# Editing a minibinder against an Actinomycetes cupin

The target was a cupin domain-containing protein from Actinomycetes.

Target sequence: MKYYPYGTTPSETPEWFIKALSGTMMDATKIPLWHLDSSVEDFSVPAAFFLEMPPNYTLFKHGHPCQRFEIVIKGSLDLGDGRIAKAGDTFTADPYTLYGPHTAGPEGCTTIEVFSALEGMFRLLYEDENGEMQEADARKNEVPPTYVPLPGDAEVTGGS

Starting binder sequence: GPITFPEQAKRVARKAGVDPSFLDDAKTPRELLARLDKFLADGNVPDPELRRRIRRKVYNLLFSFF

Here is the predicted structure of the unmutated complex.
């Protein structure tokens, strides 16, 4: 059993993962995530990610090609459908399901997200101007052309 | 369809009224961010609030997948 105090992440990143992300946009950031099976050395491994959203941060409507589970552990998150998730609340998204926009409350929002496969974390599904589903892959340095990262320009952190 | 991280970073600079040509020769996203940080640190954008806004928007692209 391994133990991680609040605000900490695994101290070591697997060598295969470092090599696989080398030269990509994900190489340029510290990714605060757990590989949920240390014997799996590829992007099929389930993963958990710690995300700290600053006040009023909005993540646009998007999805992933894998199952996703999320829990709010601090603050609040407006789910964009009339519901506001608070600490202890959980929600899921099926593969290829678009959700959001999600907006962090005035105190910010801290969540843990679990992806059924690490690959699905890096493949972002989004809706273009014509209402058509598109995909951006961070491992190919792809981003949505309509991405607007933040109200108020606060920096998003993953508990770095 | 999607665009590249370098192209979106250049769009952020252009929207802020900054010529993005200092990013043209970056071979990797890591090098692009290093050039951005140097360009801003060298005082090429005199308004400190605009400097912070440009940097934040470009760096936050790295978290668009979560």
């Amino acid at each position: 059993m391994k133990y991680y105090p609040y605000g900490t992440t695994p101290s070591e990143t697997p060598e295969w993962f470092i090599k696989a992300l080398s030269g990509t946009m994900m190489d340029a950031t510290k990714i605060p995530l757990w590989h949920l099976d240390s014997s799996v050395e590829d992007f099929s491994v389930p993963a958990a990610f710690f995300l700290e959203m600053p006040p009023n941060y909005t993540l646009f409507k998007h999805g992933h090609p894998c199952q996703r589970f999320e829990i709010v552990i601090k603050g609040s998150l407006d789910l964009g459908d009339g519901r506001i998730a608070k600490a202890g609340d959980t929600f899921t998204a099926d593969p290829y399901t678009l959700y959001g926009p999600h907006t962090a409350g005035p105190e910010g929002c801290t969540t843990i997200e679990v992806f059924s496969a690490l690959e699905g974390m890096f493949r972002l599904l989004y809706e273009d101007e014509n209402g058509e589903m598109q995909e951006a892959d961070a491992r190919k340095n792809e981003v949505p052309p309509t991405y607007v990262p933040l109200p108020g320009d606060a920096e998003v952190t993953g508990g770095s | 369809g999607p665009i590249t991280f370098p192209e979106q970073a250049k769009r952020v600079a252009r929207k802020a009224g900054v010529d993005p040509s200092f990013l043209d020769d970056a071979k990797t996203p890591r090098e692009l961010l290093a050039r951005l940080d140097k360009f801003l640190a060298d005082g090429n954008v005199p308004d400190p609030e605009l400097r912070r806004r440009i940097r934040r928007k470009v760096y936050n692209l790295l978290f668009s997948f979560f």

All structures and outcomes below were computed, with each design scored at its predicted interface, and none was measured.

## Step 1

I3->L decreased predicted affinity. In the binder's N-terminal loop, leucine kept isoleucine's backbone hydrogen bond with target V143 and its packing against target P145. Binder K57 also reached target D153. These contacts did not explain the decrease.

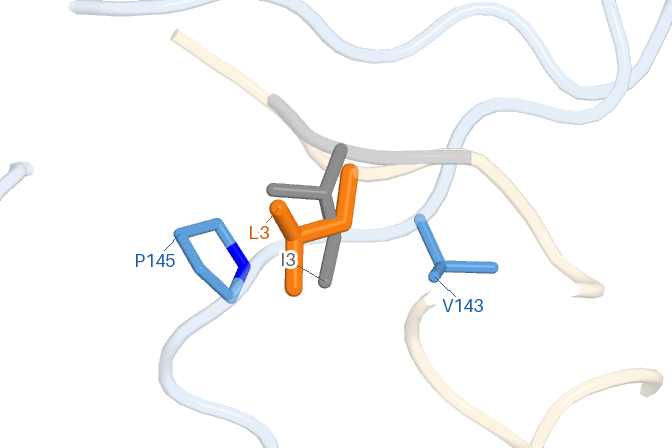
I3->L beside target V143 and P145, with the old side chain in gray, the new one in orange and target residues in blue. Throughout, dashed lines are the polar contacts of just the one model drawn; only those that persist from model to model count as bonds in the text.

## Step 2

R53->E/L62->M/F65->Y was inferior to the parent sequence by the score. All three edits lay in the binder's third helix. R53 had lacked a steady contact, while glutamate put a negative charge near target D153. M62 kept target M25 but traded T29 for A28. Y65 retained phenylalanine's packing and added hydrogen bonds to the target backbone at A136, D137, A138 and E142. Charge repulsion or the cost of burying a hydroxyl may have outweighed those bonds.

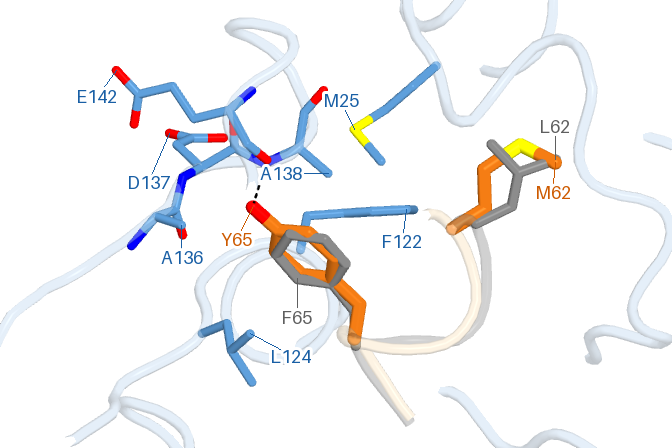
F65->Y and L62->M with target M25, F122, L124, A136, D137, A138 and E142.

## Step 3

With F5->M/R30->L/F63->D, predicted affinity fell sharply, and no reliable bound arrangement emerged. In the parent sequence, F5 of the first helix lay against target M25, N141 and V143, and R30 of the second formed a salt bridge with target D27. F63 only grazed the target. Leucine could not have preserved the salt bridge, but its share of the loss was not isolated.

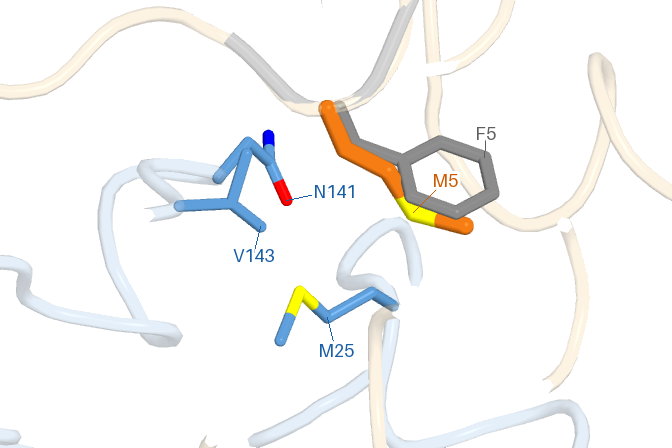
F5->M with target M25, N141 and V143.

## Step 4

G1->S/N60->L left predicted affinity essentially unchanged. Serine at the binder's N-terminus brushed the target as lightly as glycine had. In the third helix, N60 had made no lasting contact, whereas leucine met target Y57, and binder K57 settled against target L150. The extra packing brought no clear benefit, and the parent sequence stayed.

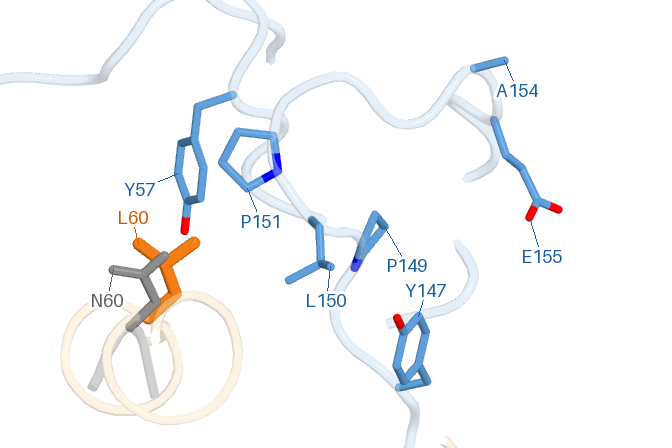
N60->L with target Y57, Y147, P149, L150, P151, A154 and E155.

## Step 5

R11->V increased predicted affinity and became the new parent sequence. Arginine in the first helix had only skimmed target P145, while valine packed against T146. Binder Q8 gained contact with target L150 but lost its hydrogen bond to the P145 backbone, and binder R56 formed a salt bridge with target E155. A short nonpolar side chain may have suited this loop better than a long charged one.

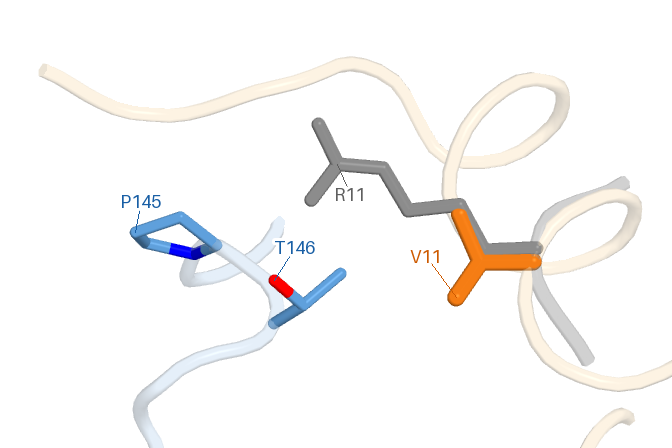
R11->V beside target P145 and T146.

## Step 6

P2->F/F66->V scored far below the parent sequence and gave no trustworthy pose. The edits sat at opposite ends of the binder, where P2 had rested on target A136 and E142, and F66 on target F49 and M121. Either the loss of proline's rigidity or the much smaller terminal side chain could have contributed.

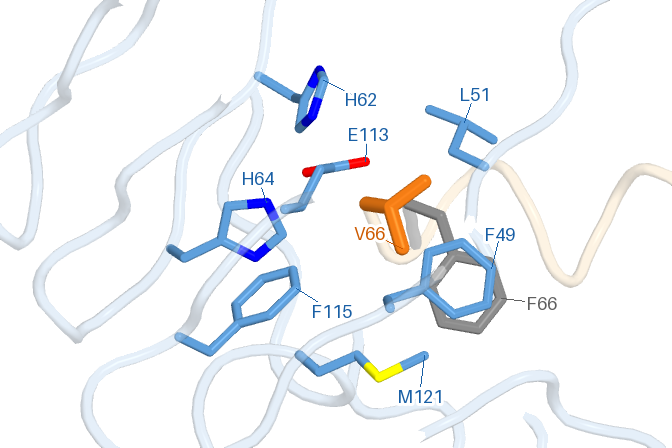
F66->V with target F49, L51, H62, H64, E113, F115 and M121.

## Step 7

A large decrease in predicted affinity followed L62->F/F65->M/F66->L. F65 had nestled among target M25, M26, F122, L124 and A136 through A138, but methionine kept only L124. F62 held target M25 and exchanged T29 for M26, while L66 still reached F49 and M121. Binder S64 also left target F60. Losing the broad aromatic surface at position 65 was a plausible cause, though it was not tested alone.

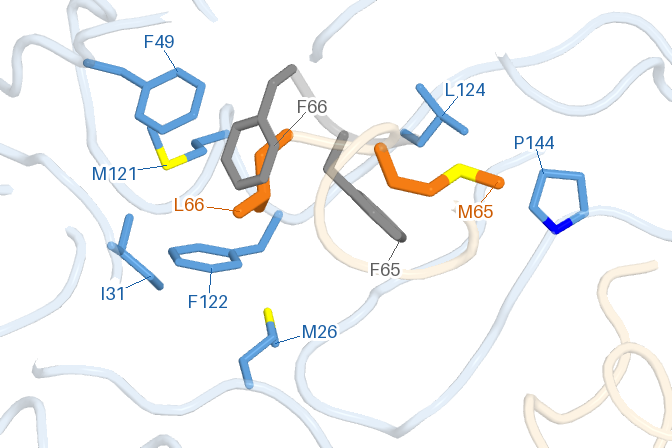
F65->M and F66->L with target M26, I31, F49, M121, F122, L124 and P144.

## Step 8

I3->V was about level with the parent sequence and was not kept. Valine preserved the backbone bond with target V143 and the contact with P145, and also packed against V143. Binder R56 swapped its salt bridge with target E155 for a hydrogen bond to the D153 backbone. Valine, like isoleucine, branches at the beta carbon and favors an extended backbone, which might explain why it was tolerated where leucine was not.

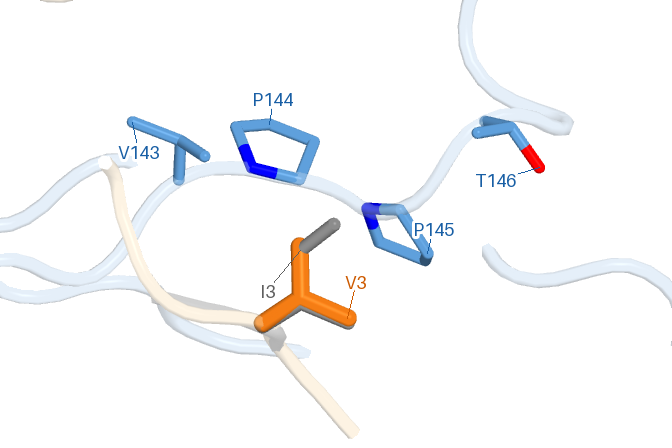
I3->V with target V143, P144, P145 and T146.

## Step 9

P29->L/F65->Y was far inferior by the score. In the binder's second helix, P29 had touched target T24, M25 and N141, but leucine retained only M25. Y65 hydrogen-bonded to the target backbone at A138 and E142 and gained R123, while losing its packing on M26 and D137. As in step 2, added hydrogen bonds came without a net gain, although the damage could also have come from position 29.

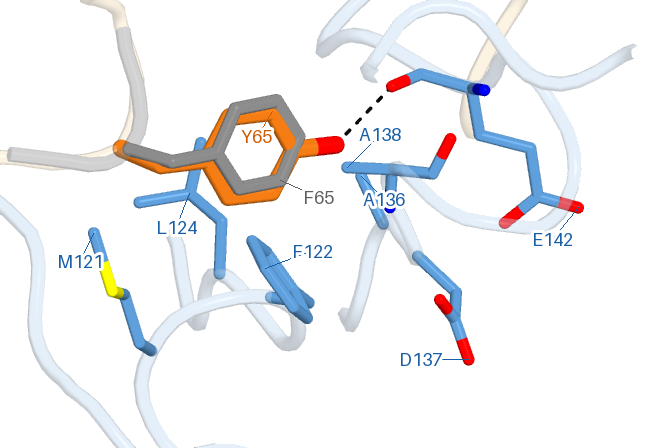
F65->Y with target M121, F122, L124, A136, D137, A138 and E142.

## Step 10

Predicted affinity dropped steeply with P2->K/P29->A/F66->Y, and the binder could not be placed with confidence. The edits removed the prolines that had met target A136 and E142 (from position 2) and T24, M25 and N141 (from position 29). They also added a hydroxyl to the ring that had faced nonpolar target F49 and M121. Any of these could have mattered.

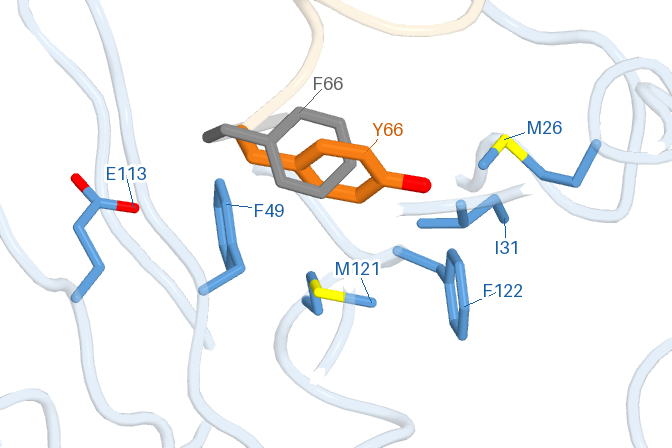
F66->Y with target M26, I31, F49, E113, M121 and F122.

## Step 11

P6->F/L62->I/S64->M proved superior by the score and was carried forward. In the third helix, S64 had touched only target F60, whereas methionine extended to L124 and P144 as well. I62 kept target M25 and released T29, which binder Y59 and F63 picked up. F6 lightly met target N141, where proline had made no steady contact. The V11 contact and R56 salt bridge from step 5 disappeared, so neither seemed essential. Methionine's reach into a hydrophobic patch was a reasonable explanation for the gain, but the edits were not separated.

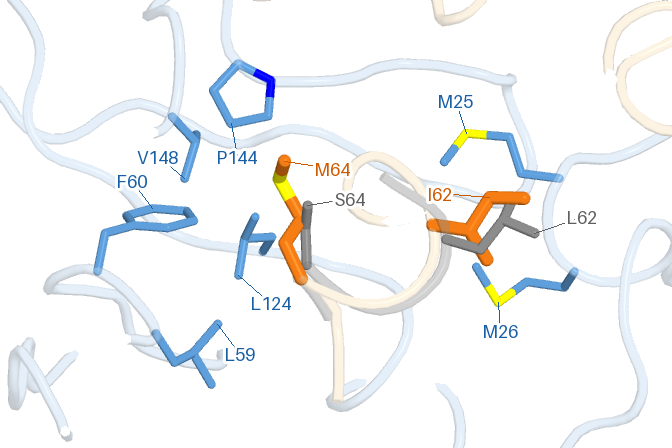
S64->M and L62->I with target M25, M26, L59, F60, L124, P144 and V148.

## Step 12

I3->L/F5->V/F66->W lowered predicted affinity. L3 lost its packing on target P145 and V5 lost its packing on N141, though both kept their backbone hydrogen bonds. W66 held target I31 and F49 but exchanged M121 for M26. The pose shifted, and binder R30 lost its packing and backbone hydrogen bond with target D27. Tryptophan's bulk may have displaced the binder, although I3->L had already been unfavorable alone.

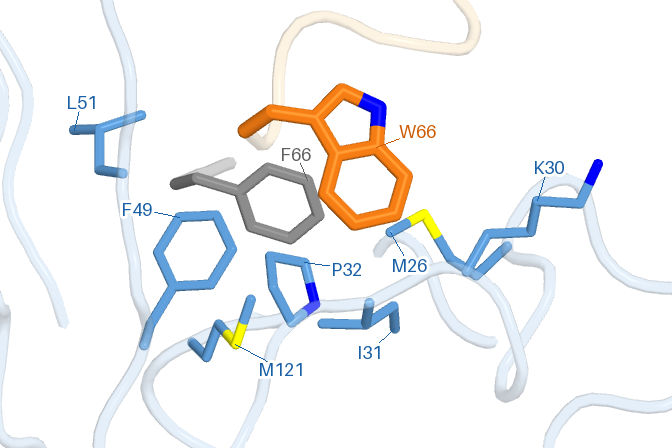
F66->W with target M26, K30, I31, P32, F49, L51 and M121.

## Step 13

Predicted affinity rose with I3->V/F66->I, which gave the next parent sequence. V3 made the same contacts as isoleucine. I66 gave up target I31 but stayed on F49 and M121. Binder N60 now packed against target P151 and hydrogen-bonded to its backbone, while binder Q8 replaced its hydrogen bond to target P145 with packing. Since I3->V had been neutral in an earlier background, I66 was the likelier contributor, perhaps by letting the third helix settle differently.

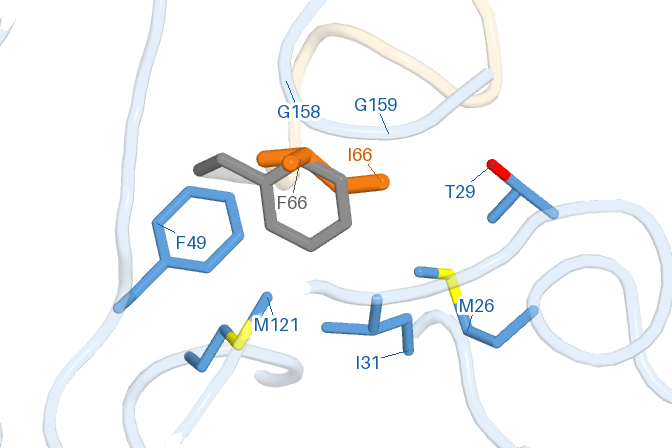
F66->I with target M26, T29, I31, F49, M121, G158 and G159.

## Step 14

Q8->F caused a large decrease in predicted affinity. Glutamine in the first helix had packed against target V143 and P145 and hydrogen-bonded to the P144 backbone. Phenylalanine kept V143 and reached Y147, but lost P145 and the bond. Binder N60 and L61 also came away from target P151 and L150, respectively. This loop appeared to favor a slender polar side chain that could satisfy its exposed backbone.

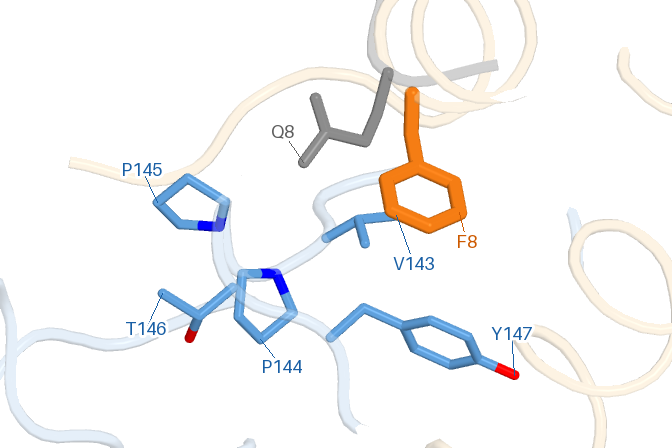
Q8->F with target V143, P144, P145, T146 and Y147.

## Step 15

By the score, V3->I/I62->F was much inferior to the parent sequence. Restoring isoleucine left the contacts of position 3 unchanged. F62 added target A28 to M25, but binder Q8, N60 and L61 lost their packing on target P145, P151 and V143, respectively. Isoleucine and valine had been interchangeable in step 8, which suggested that the ring at position 62 was crowding the interface.

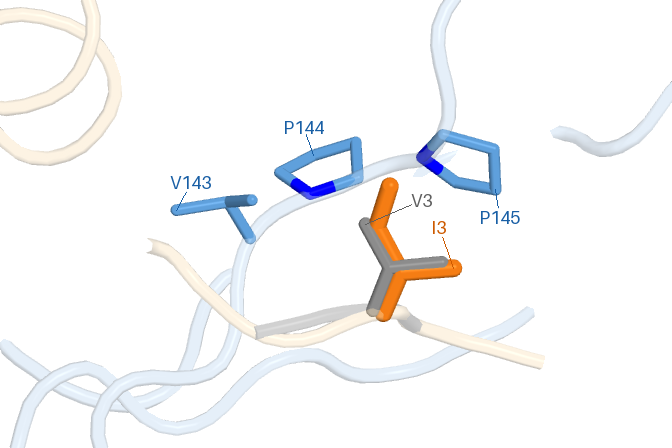
V3->I with target V143, P144 and P145.

## Step 16

Q8->L/M64->S/I66->L sharply reduced predicted affinity. L8 kept only target V143 and could not supply glutamine's hydrogen bond. M64 had spanned target F60, L124, P144 and P151, whereas serine merely grazed L124. L66 held target F49 but lost M121, and binder N60 again left P151. Every edited site lost contacts, so the blame could not be assigned to one.

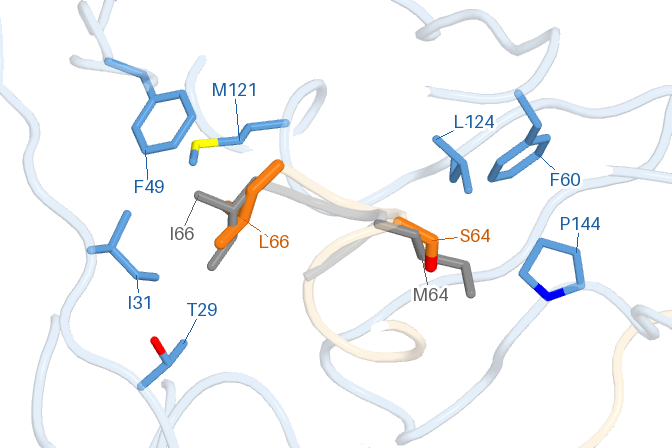
I66->L and M64->S with target T29, I31, F49, F60, M121, L124 and P144.

## Step 17

L61->V alone made predicted affinity plunge. Leucine in the third helix had bridged target V143 and L150, but valine reached only V143. Binder Q8 and N60 lost their hydrogen bonds to the target backbone at P144 and P151. Leucine's extra length probably helped seat the binder along this loop, and valine's poorer fit to a helix may have added to the cost.

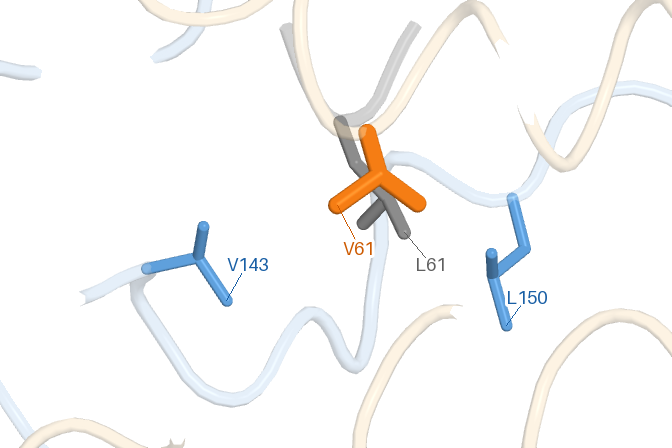
L61->V with target V143 and L150.

## The best design and what the target favored

The step 13 design was the overall best, far superior to the start by the score and with a confidently predicted interface. It carried I3->V/P6->F/R11->V/L62->I/S64->M/F66->I.

Final binder sequence: GPVTFFEQAKVVARKAGVDPSFLDDAKTPRELLARLDKFLADGNVPDPELRRRIRRKVYNLIFMFI

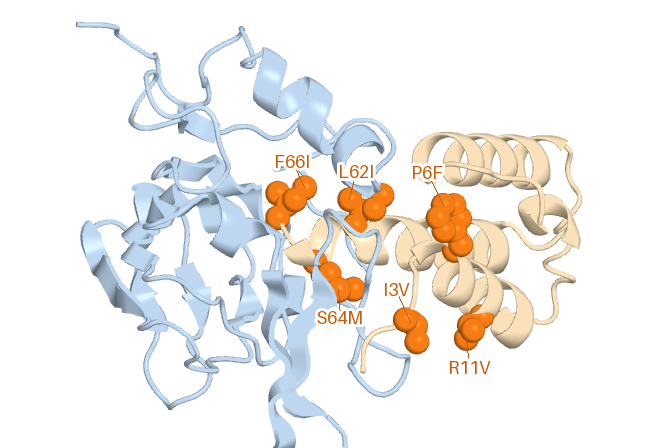
The whole final complex, with the target in pale blue, the binder in pale orange and side chains that differ from the start as orange spheres.

The predictions favored a fitted hydrophobic surface at the binder's C-terminal end. Leucine at 61 bridged target V143 and L150, isoleucine at 62 met M25, and methionine at 64 reached F60, L124, P144 and P151. Phenylalanine at 65 filled the site around target M25, F122, L124 and A136, and isoleucine at 66 covered F49 and M121. Of these, only position 61 was tested alone.

Along the target loop from N141 to P151, the predictions favored valine or isoleucine at binder position 3, glutamine at 8 and valine over arginine at 11. Backbone hydrogen bonds from binder V3 and F5, and bonds from Q8 and N60 to the target backbone, accompanied the packing. Binder P2, F5, P29 and R30, with its salt bridge to target D27, also seemed worth keeping, although they were only ever replaced alongside other edits.

The clearest choices to avoid were leucine at 3, phenylalanine at 8 and valine at 61. Phenylalanine at 62, tyrosine or methionine at 65, and valine, leucine, tyrosine or tryptophan at 66 appeared only in inferior combinations. Added bulk or hydrogen bonds did not reliably raise predicted affinity, which seemed to depend more on each side chain's shape fitting its site.